# Minibinder design review: putative ferredoxin-dependent glutamate synthase

The target is a putative ferredoxin-dependent glutamate synthase from bacteria.

Target sequence: MVGERFAVRNSGAHAVVEGVGDHGCEYMTGGRVVILGRTGRNFAAGMSGGVAYVYDPDGELPANLNSEMVELETLDEDDADWLHGTIQVHVDATDSAVGQRILSDWSGQQRHFVKVMPRDYKRVLQAIALAERDGVDVDKAIMAAAHG

Starting binder: SPRNRLLVEADAEIFDEDGRVVARARVWVVLLPSGEPIIFIIFEEEDEDFIFGNPDYRYRFRFRQ

Structure prediction before any mutation:
């Protein structure tokens, strides 16, 4: 039996894929996506929100990236912890060979991940952090950052 | 003790707005102890034109039993 659509309208779900073709994460607006393999050309075109984590041991992502709206970052400690746990769930569910290989040497493999961060999204996250620190209206700060 | 719960395992066909199949995948949906869903996707076939995350795509699922 075939279902047509499910869970379409929110950005709270996370996803793990083992590679994508051309135009990966194009038009992405939310969610956290992990790519445990290669991308195609024009990756992250039009990506305005969410975060992507790409396993890029060969350093190929920058040549495939559409950098118009996103920047590449290294993982911080919280990124690495979240990824470790998330890849483990992936392996437990799917028996992923690439997931198992990455986890067998996690301390050595985590440096091969690249975080793809939309500039607009980061601006909003920074505005929230400042608003919370300074005790100002978080919702107002979010709206100003989203439109500025 | 909290445990992950597999909710869905399915085969998926992904269609562009013209009805052409642009990818085939195997999909799992797992519910974390937090109640947060997470989706695992292994693409088995994908066209050069496949755009991961394109909101105009439609999905057809065949659930595994």

All structures and outcomes here are computed rather than measured, so read every effect on binding as a prediction.

## The paired strand and its flanking contacts

The first mutant, F40→V, I41→M and G53→L, scores far below the starting design, which remains the current lead. In the lead's third strand, F40 rests against target V16, V89, H90, A93 and T94, while I41 pairs its backbone with target V16 and touches V17. Binder G53 only grazes target E26. The mutant cannot be placed reliably on the target, so its contacts are unknown.

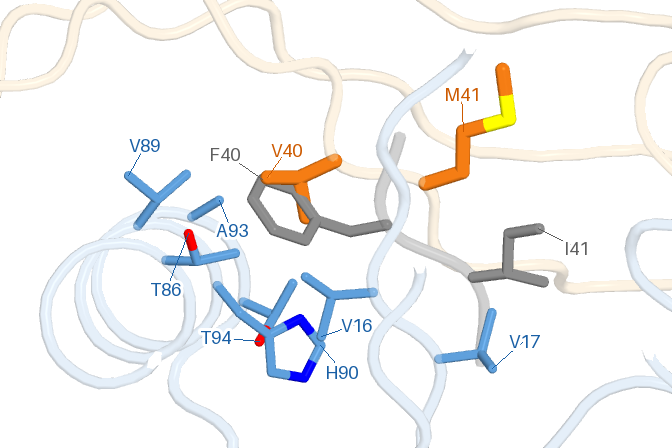
F40→V and I41→M near target V16, V17 and H90, with old side chains in gray, new ones in orange and target residues in blue. Each close-up shows one of several predicted models, with close polar atoms joined by dashes; the text counts only contacts that most of the models share.

Combining N4→L, E36→T and F52→M also scores far below the current lead. Originally, binder N4 touches target V89, E36 hydrogen-bonds to target H14, and the loop residue F52 sits among target V17, V20, C25 and V33. Flexible methionine may fill that hydrophobic patch less well than a ring, but no dependable complex emerges to confirm it.

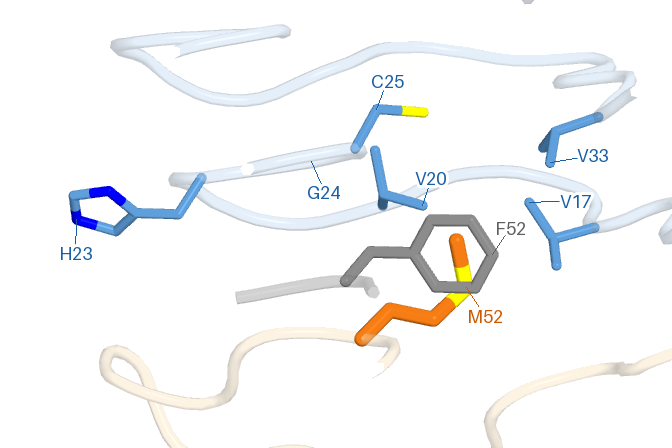
F52→M beside target V17, V20, C25 and V33.

With I41→V, E48→T, Y59→F and F61→M, the design lands far below the current lead. Besides shortening residue 41 and changing a loop residue near target D22, this alters the binder's fourth strand, where Y59 makes a backbone hydrogen bond with target E4 and F61 meets target F6. The mutant's placement is uncertain, and no single mutation can be blamed.

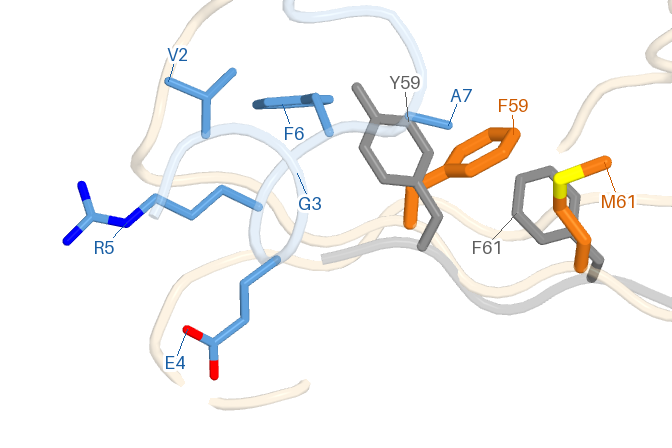
Y59→F and F61→M near target E4, R5 and F6.

The mutant carrying E36→M, I41→L, E48→K and N54→R scores far below the current lead. Methionine is a poor replacement for the carboxylate that bonds to target H14, and leucine favors strands less than isoleucine does. Binder loop positions 48 and 54 had only brushed target D22 and E26. Without a reliable model of the complex, any explanation stays tentative.

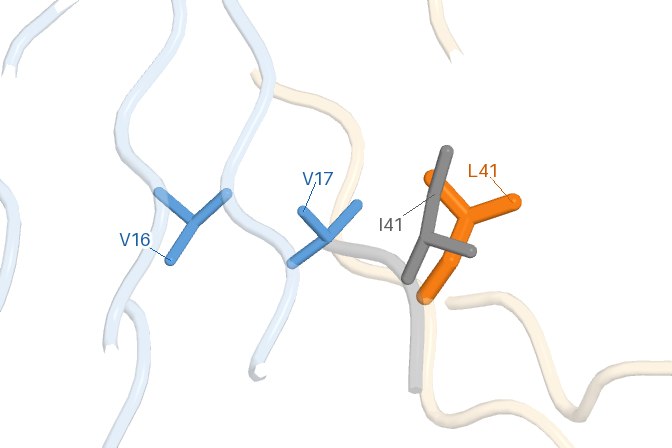
I41→L alongside target V16 and V17.

Together, E46→Q, I51→V and F61→Y score about level with the current lead and are not carried forward. Binder Q46 keeps the hydrogen bond to the backbone of target G21 and adds contact with V20. V51 still meets target H23 and E26, and Y61 still meets target F6. These conservative changes appear tolerated, although binder F52 loses its hold on target C25 and V33.

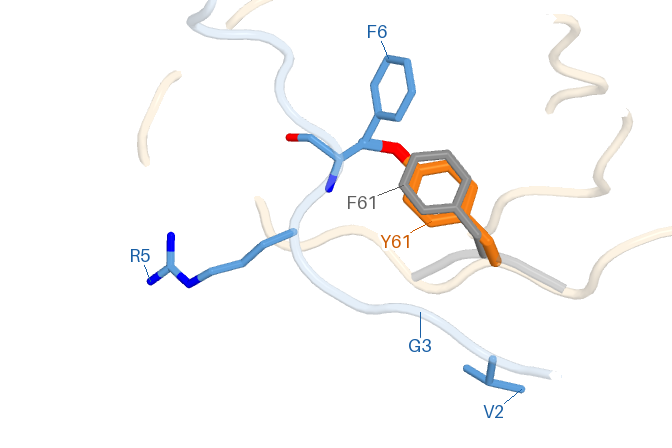
F61→Y near target V2, R5 and F6.

## The helix face around target H90

A mutant with E36→P, F40→K, F50→W and R60→L falls far below the current lead. Binder F50 had skimmed the target's G21 to H23 loop, and R60 had touched target V2. The new contacts cannot be established, but proline may disturb the binder's third strand, and lysine would bring a charge to the largely nonpolar surface that F40 covered.

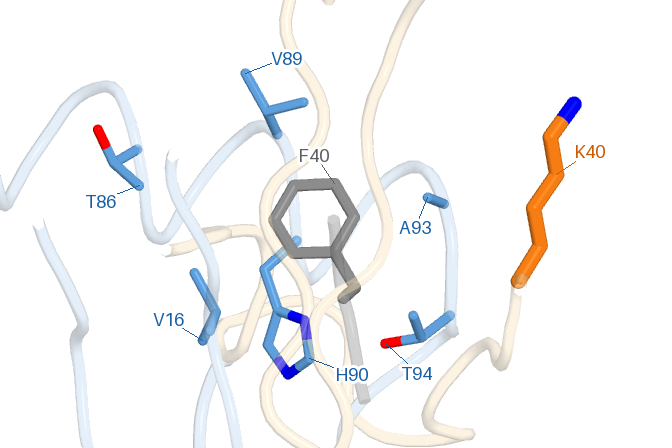
F40→K, with the mutant laid onto the earlier design's pose, near target V16, V89, H90 and A93.

E36→D, F40→E and I51→F likewise score far below the current lead. The mutations shorten the side chain that reaches target H14, put an acid opposite the target helix and enlarge the residue beside target H23 and E26. No trustworthy arrangement results. The cost of burying a charge at binder position 40 could explain both this mutant and the previous one, but both also change E36.

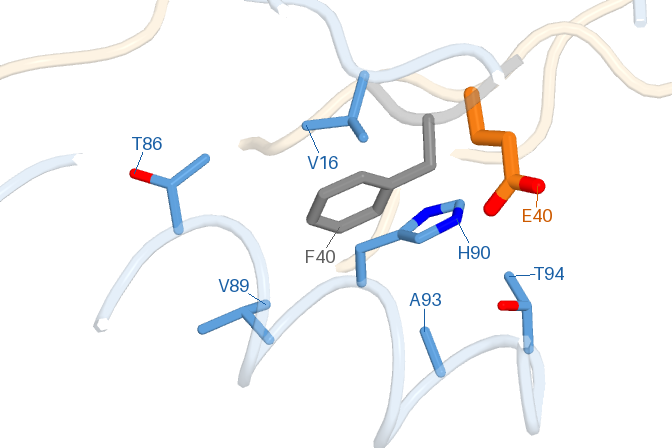
F40→E facing target V16, V89, H90 and T94.

The combination of F40→S, D47→K and F61→Y scores above the current lead and replaces it. Serine trades the ring's broad hydrophobic coverage for close contact and a hydrogen bond with target H90. Binder I38 shifts its contact from target H14 to V89, while N4 loses target V89 and E46 its bond to target G21. Neither K47 nor Y61 touches the target consistently here, so serine is the likeliest contributor, though it is not tested alone.

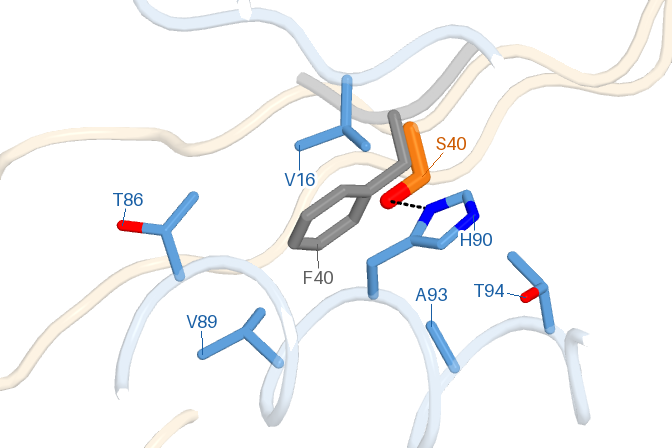
F40→S opposite target H90, with V16, V89 and A93 nearby.

## The target's N-terminal loop and edge strand

Adding V29→E, E46→Q and F63→Y lifts the design above the current lead, and all three mutations are kept. Binder positions 29 and 63 previously had no stable partner. Now E29 forms a salt bridge with target R5, and Y63 lies against target V2. Q46 only skirts target G19 to G21, while binder F52 gains contact with target C25. Engaging the N-terminal loop through both charge and packing plausibly accounts for the gain.

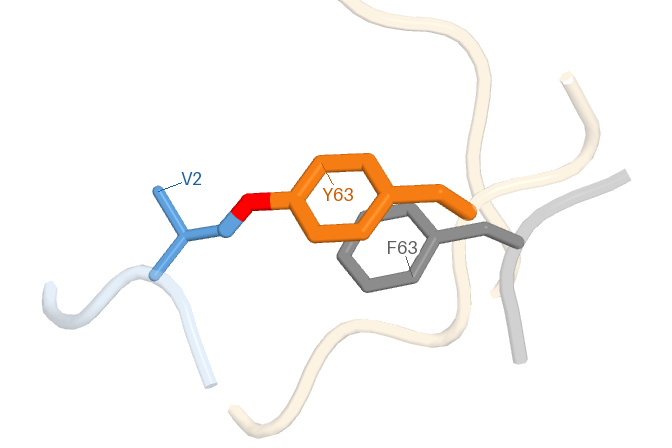
F63→Y next to target V2.

I41→F, Q46→L, I51→T and P55→K yield a mutant that scores below the current lead. Binder F41 retains the backbone bond to target V16 and the contact with V17, and also reaches A15. T51 and K55 keep their predecessors' contacts with target H23 and R9, and L46 stays peripheral. Binder F52 no longer presses against target C25, which may matter, as may placing a lysine beside an arginine.

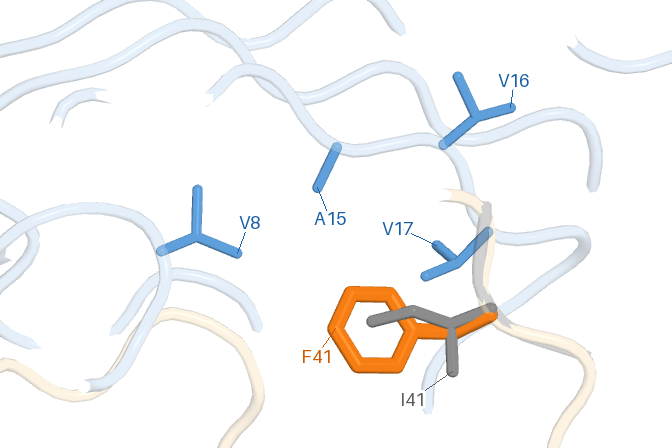
I41→F among target V8, A15, V16 and V17.

The set N4→Q, E36→D and Y63→I comes in below the current lead. Isoleucine gives up the tyrosine's contact with target V2 and merely grazes M1, suggesting that a ring's reach is useful there. Binder positions 4 and 36 are marginal before and after. New contacts from binder L32 to target V89 and from I38 to target H14 evidently do not compensate.

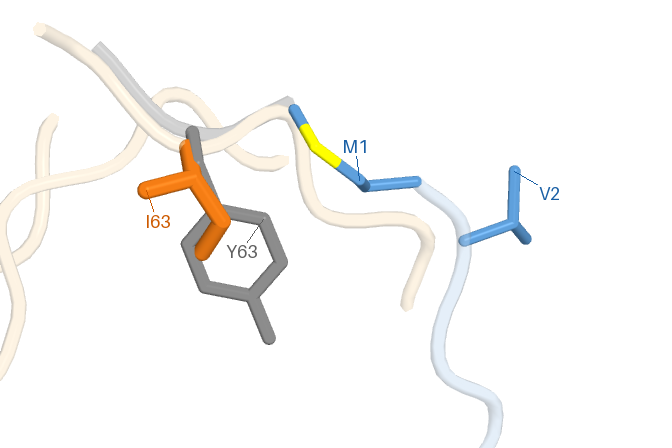
Y63→I near target M1 and V2.

## Where the binder's sheet meets the target's helix and strand

Mutating W28→F, E36→L, S40→Q and I42→K puts the design far below the current lead. F28 still touches target A93 and T94 but lacks the indole NH that bonds to the A93 backbone. Other changes look favorable: L36 meets target H14, K42 forms a salt bridge with target E18, and Q40 keeps a hydrogen bond to target H90 while reaching V16 and T94. However, binder I38 loses target T86 and V89, so the longer glutamine may alter how the sheet sits on the helix.

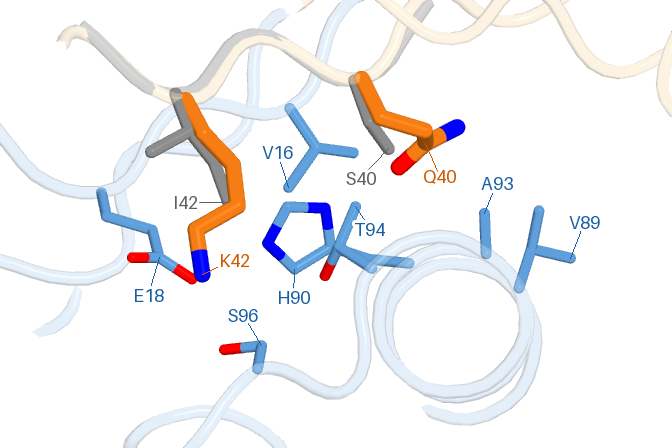
S40→Q and I42→K near target V16, E18, H90 and T94.

W28→L, I41→Q and R60→K together score below the current lead. Leucine keeps contact with target A93 but loses the hydrogen bond and the contact with T94. Binder Q41 preserves backbone pairing with target V16, yet sets a polar amide against hydrophobic V17. K60 hardly reaches target E4, so the first two mutations are the more plausible causes.

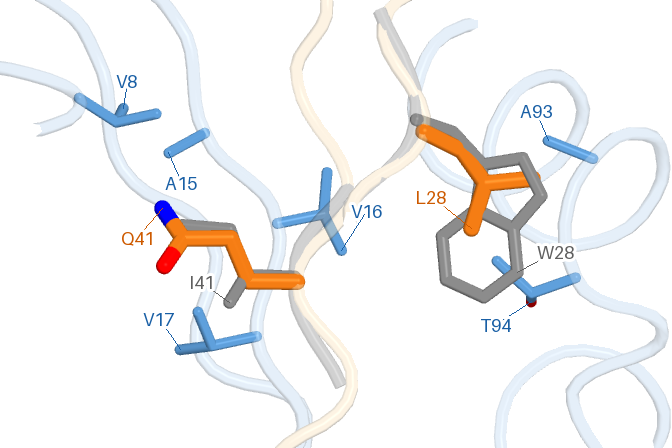
I41→Q and W28→L with target V16, V17, A93 and T94.

With I38→Y, F43→A and D56→S, the score drops far below that of the current lead. In the lead, I38 fits against target T86 and V89, F43 covers target V17, and D56 has no lasting contact. Tyrosine may crowd the helix and alanine may leave V17 uncovered, but the mutant's position is too uncertain to tell.

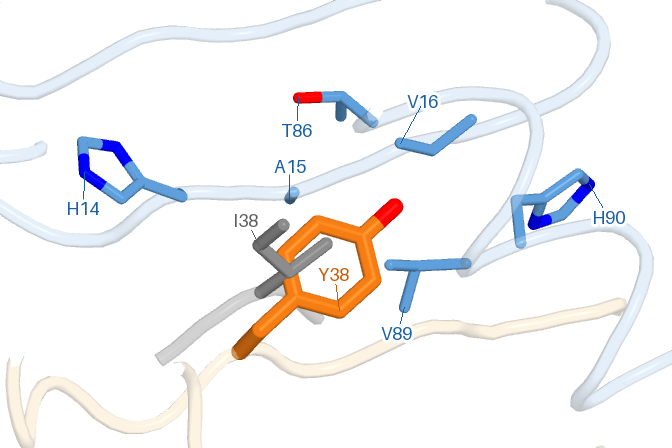
I38→Y near target H14, T86, V89 and H90.

The mutant P37→E, S40→M, I51→E and Y61→F scores far below the current lead. M40 recovers the broad coverage of the original phenylalanine but forfeits the hydrogen bond to target H90. Binder E37 keeps its backbone bond to target H14 while losing A13, and residue 61 moves from target R5 to F6. E51 brings like charge close to target E26, and neighboring binder F52 loses target V33 and its backbone bond to C25. Repulsion at this loop could contribute as much as the change at position 40.

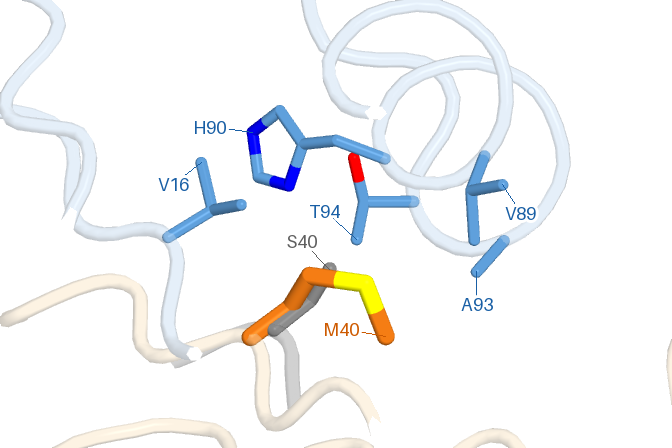
S40→M facing target V16, V89, H90, A93 and T94.

D18→N, P37→R, I51→V and R62→T score above the current lead and are carried forward. R37 keeps the contacts with target A13 and H14 and adds a backbone hydrogen bond to G12. Unlike proline, arginine has a backbone NH to donate, so longer strand pairing is a plausible cause. Binder E36 also regains its hydrogen bond to target H14, I38 touches that same histidine, and L32 meets target V89. V51 stays against target H23, while N18 and T62 make no persistent contact.

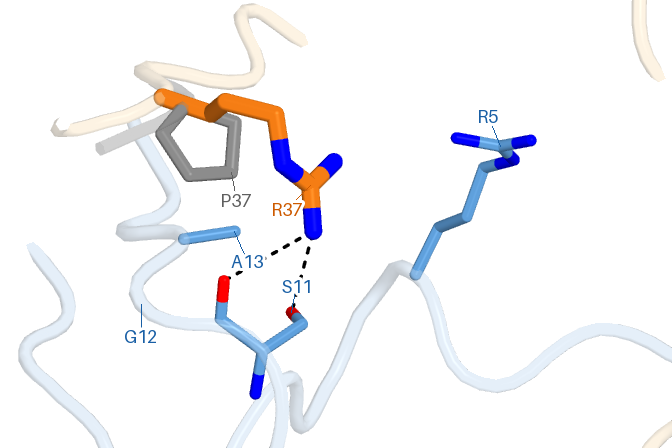
P37→R beside target R5, S11, G12 and A13.

## The whole interface

This last mutant is the best design overall, scoring far above the start with a confidently predicted interface. It carries D18→N, V29→E, P37→R, F40→S, E46→Q, D47→K, I51→V, F61→Y, R62→T and F63→Y.

Final binder: SPRNRLLVEADAEIFDENGRVVARARVWEVLLPSGERIISIIFEEQKEDFVFGNPDYRYRYTYRQ

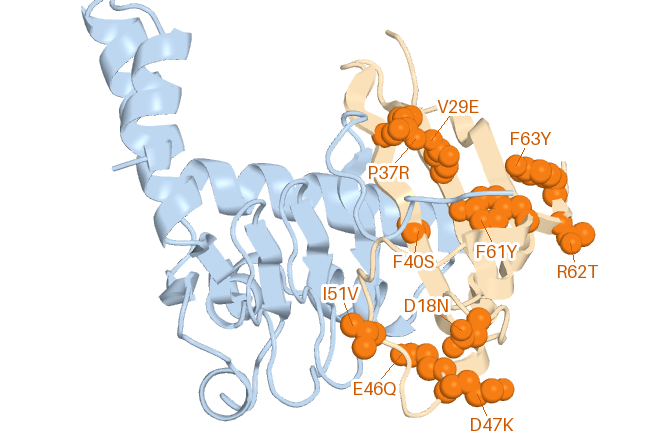
The final complex, with the target in pale blue, the binder in pale orange and side chains that differ from the start as orange spheres.

Because mutations always come in groups, preferences at single positions are inferences. The predictions favor a binder strand whose backbone, at positions 37, 39 and 41, pairs with target G12, H14 and V16. Arginine suits position 37, and hydrophobic I41, F43 and F52 cover target V17, with F52 also bonding through its backbone to target C25.

Against the target helix, the predictions favor small, polar S40 opposite target H90, W28 for its bond to target A93, and aliphatic V30, L32 and I38 around target V89. At the edges, they favor acidic E29 opposite target R5, E36 beside target H14, and valine or isoleucine at 51 against target H23. Binder Y63 may help, though its contact with target V2 is not evident in the final complex.

The changes to avoid are those seen only in lower-scoring mutants: replacing binder W28, E36, I38, I41, F43 or F52, putting valine or a long, flexible or charged side chain at 40, and placing an acid at 51 near target E26.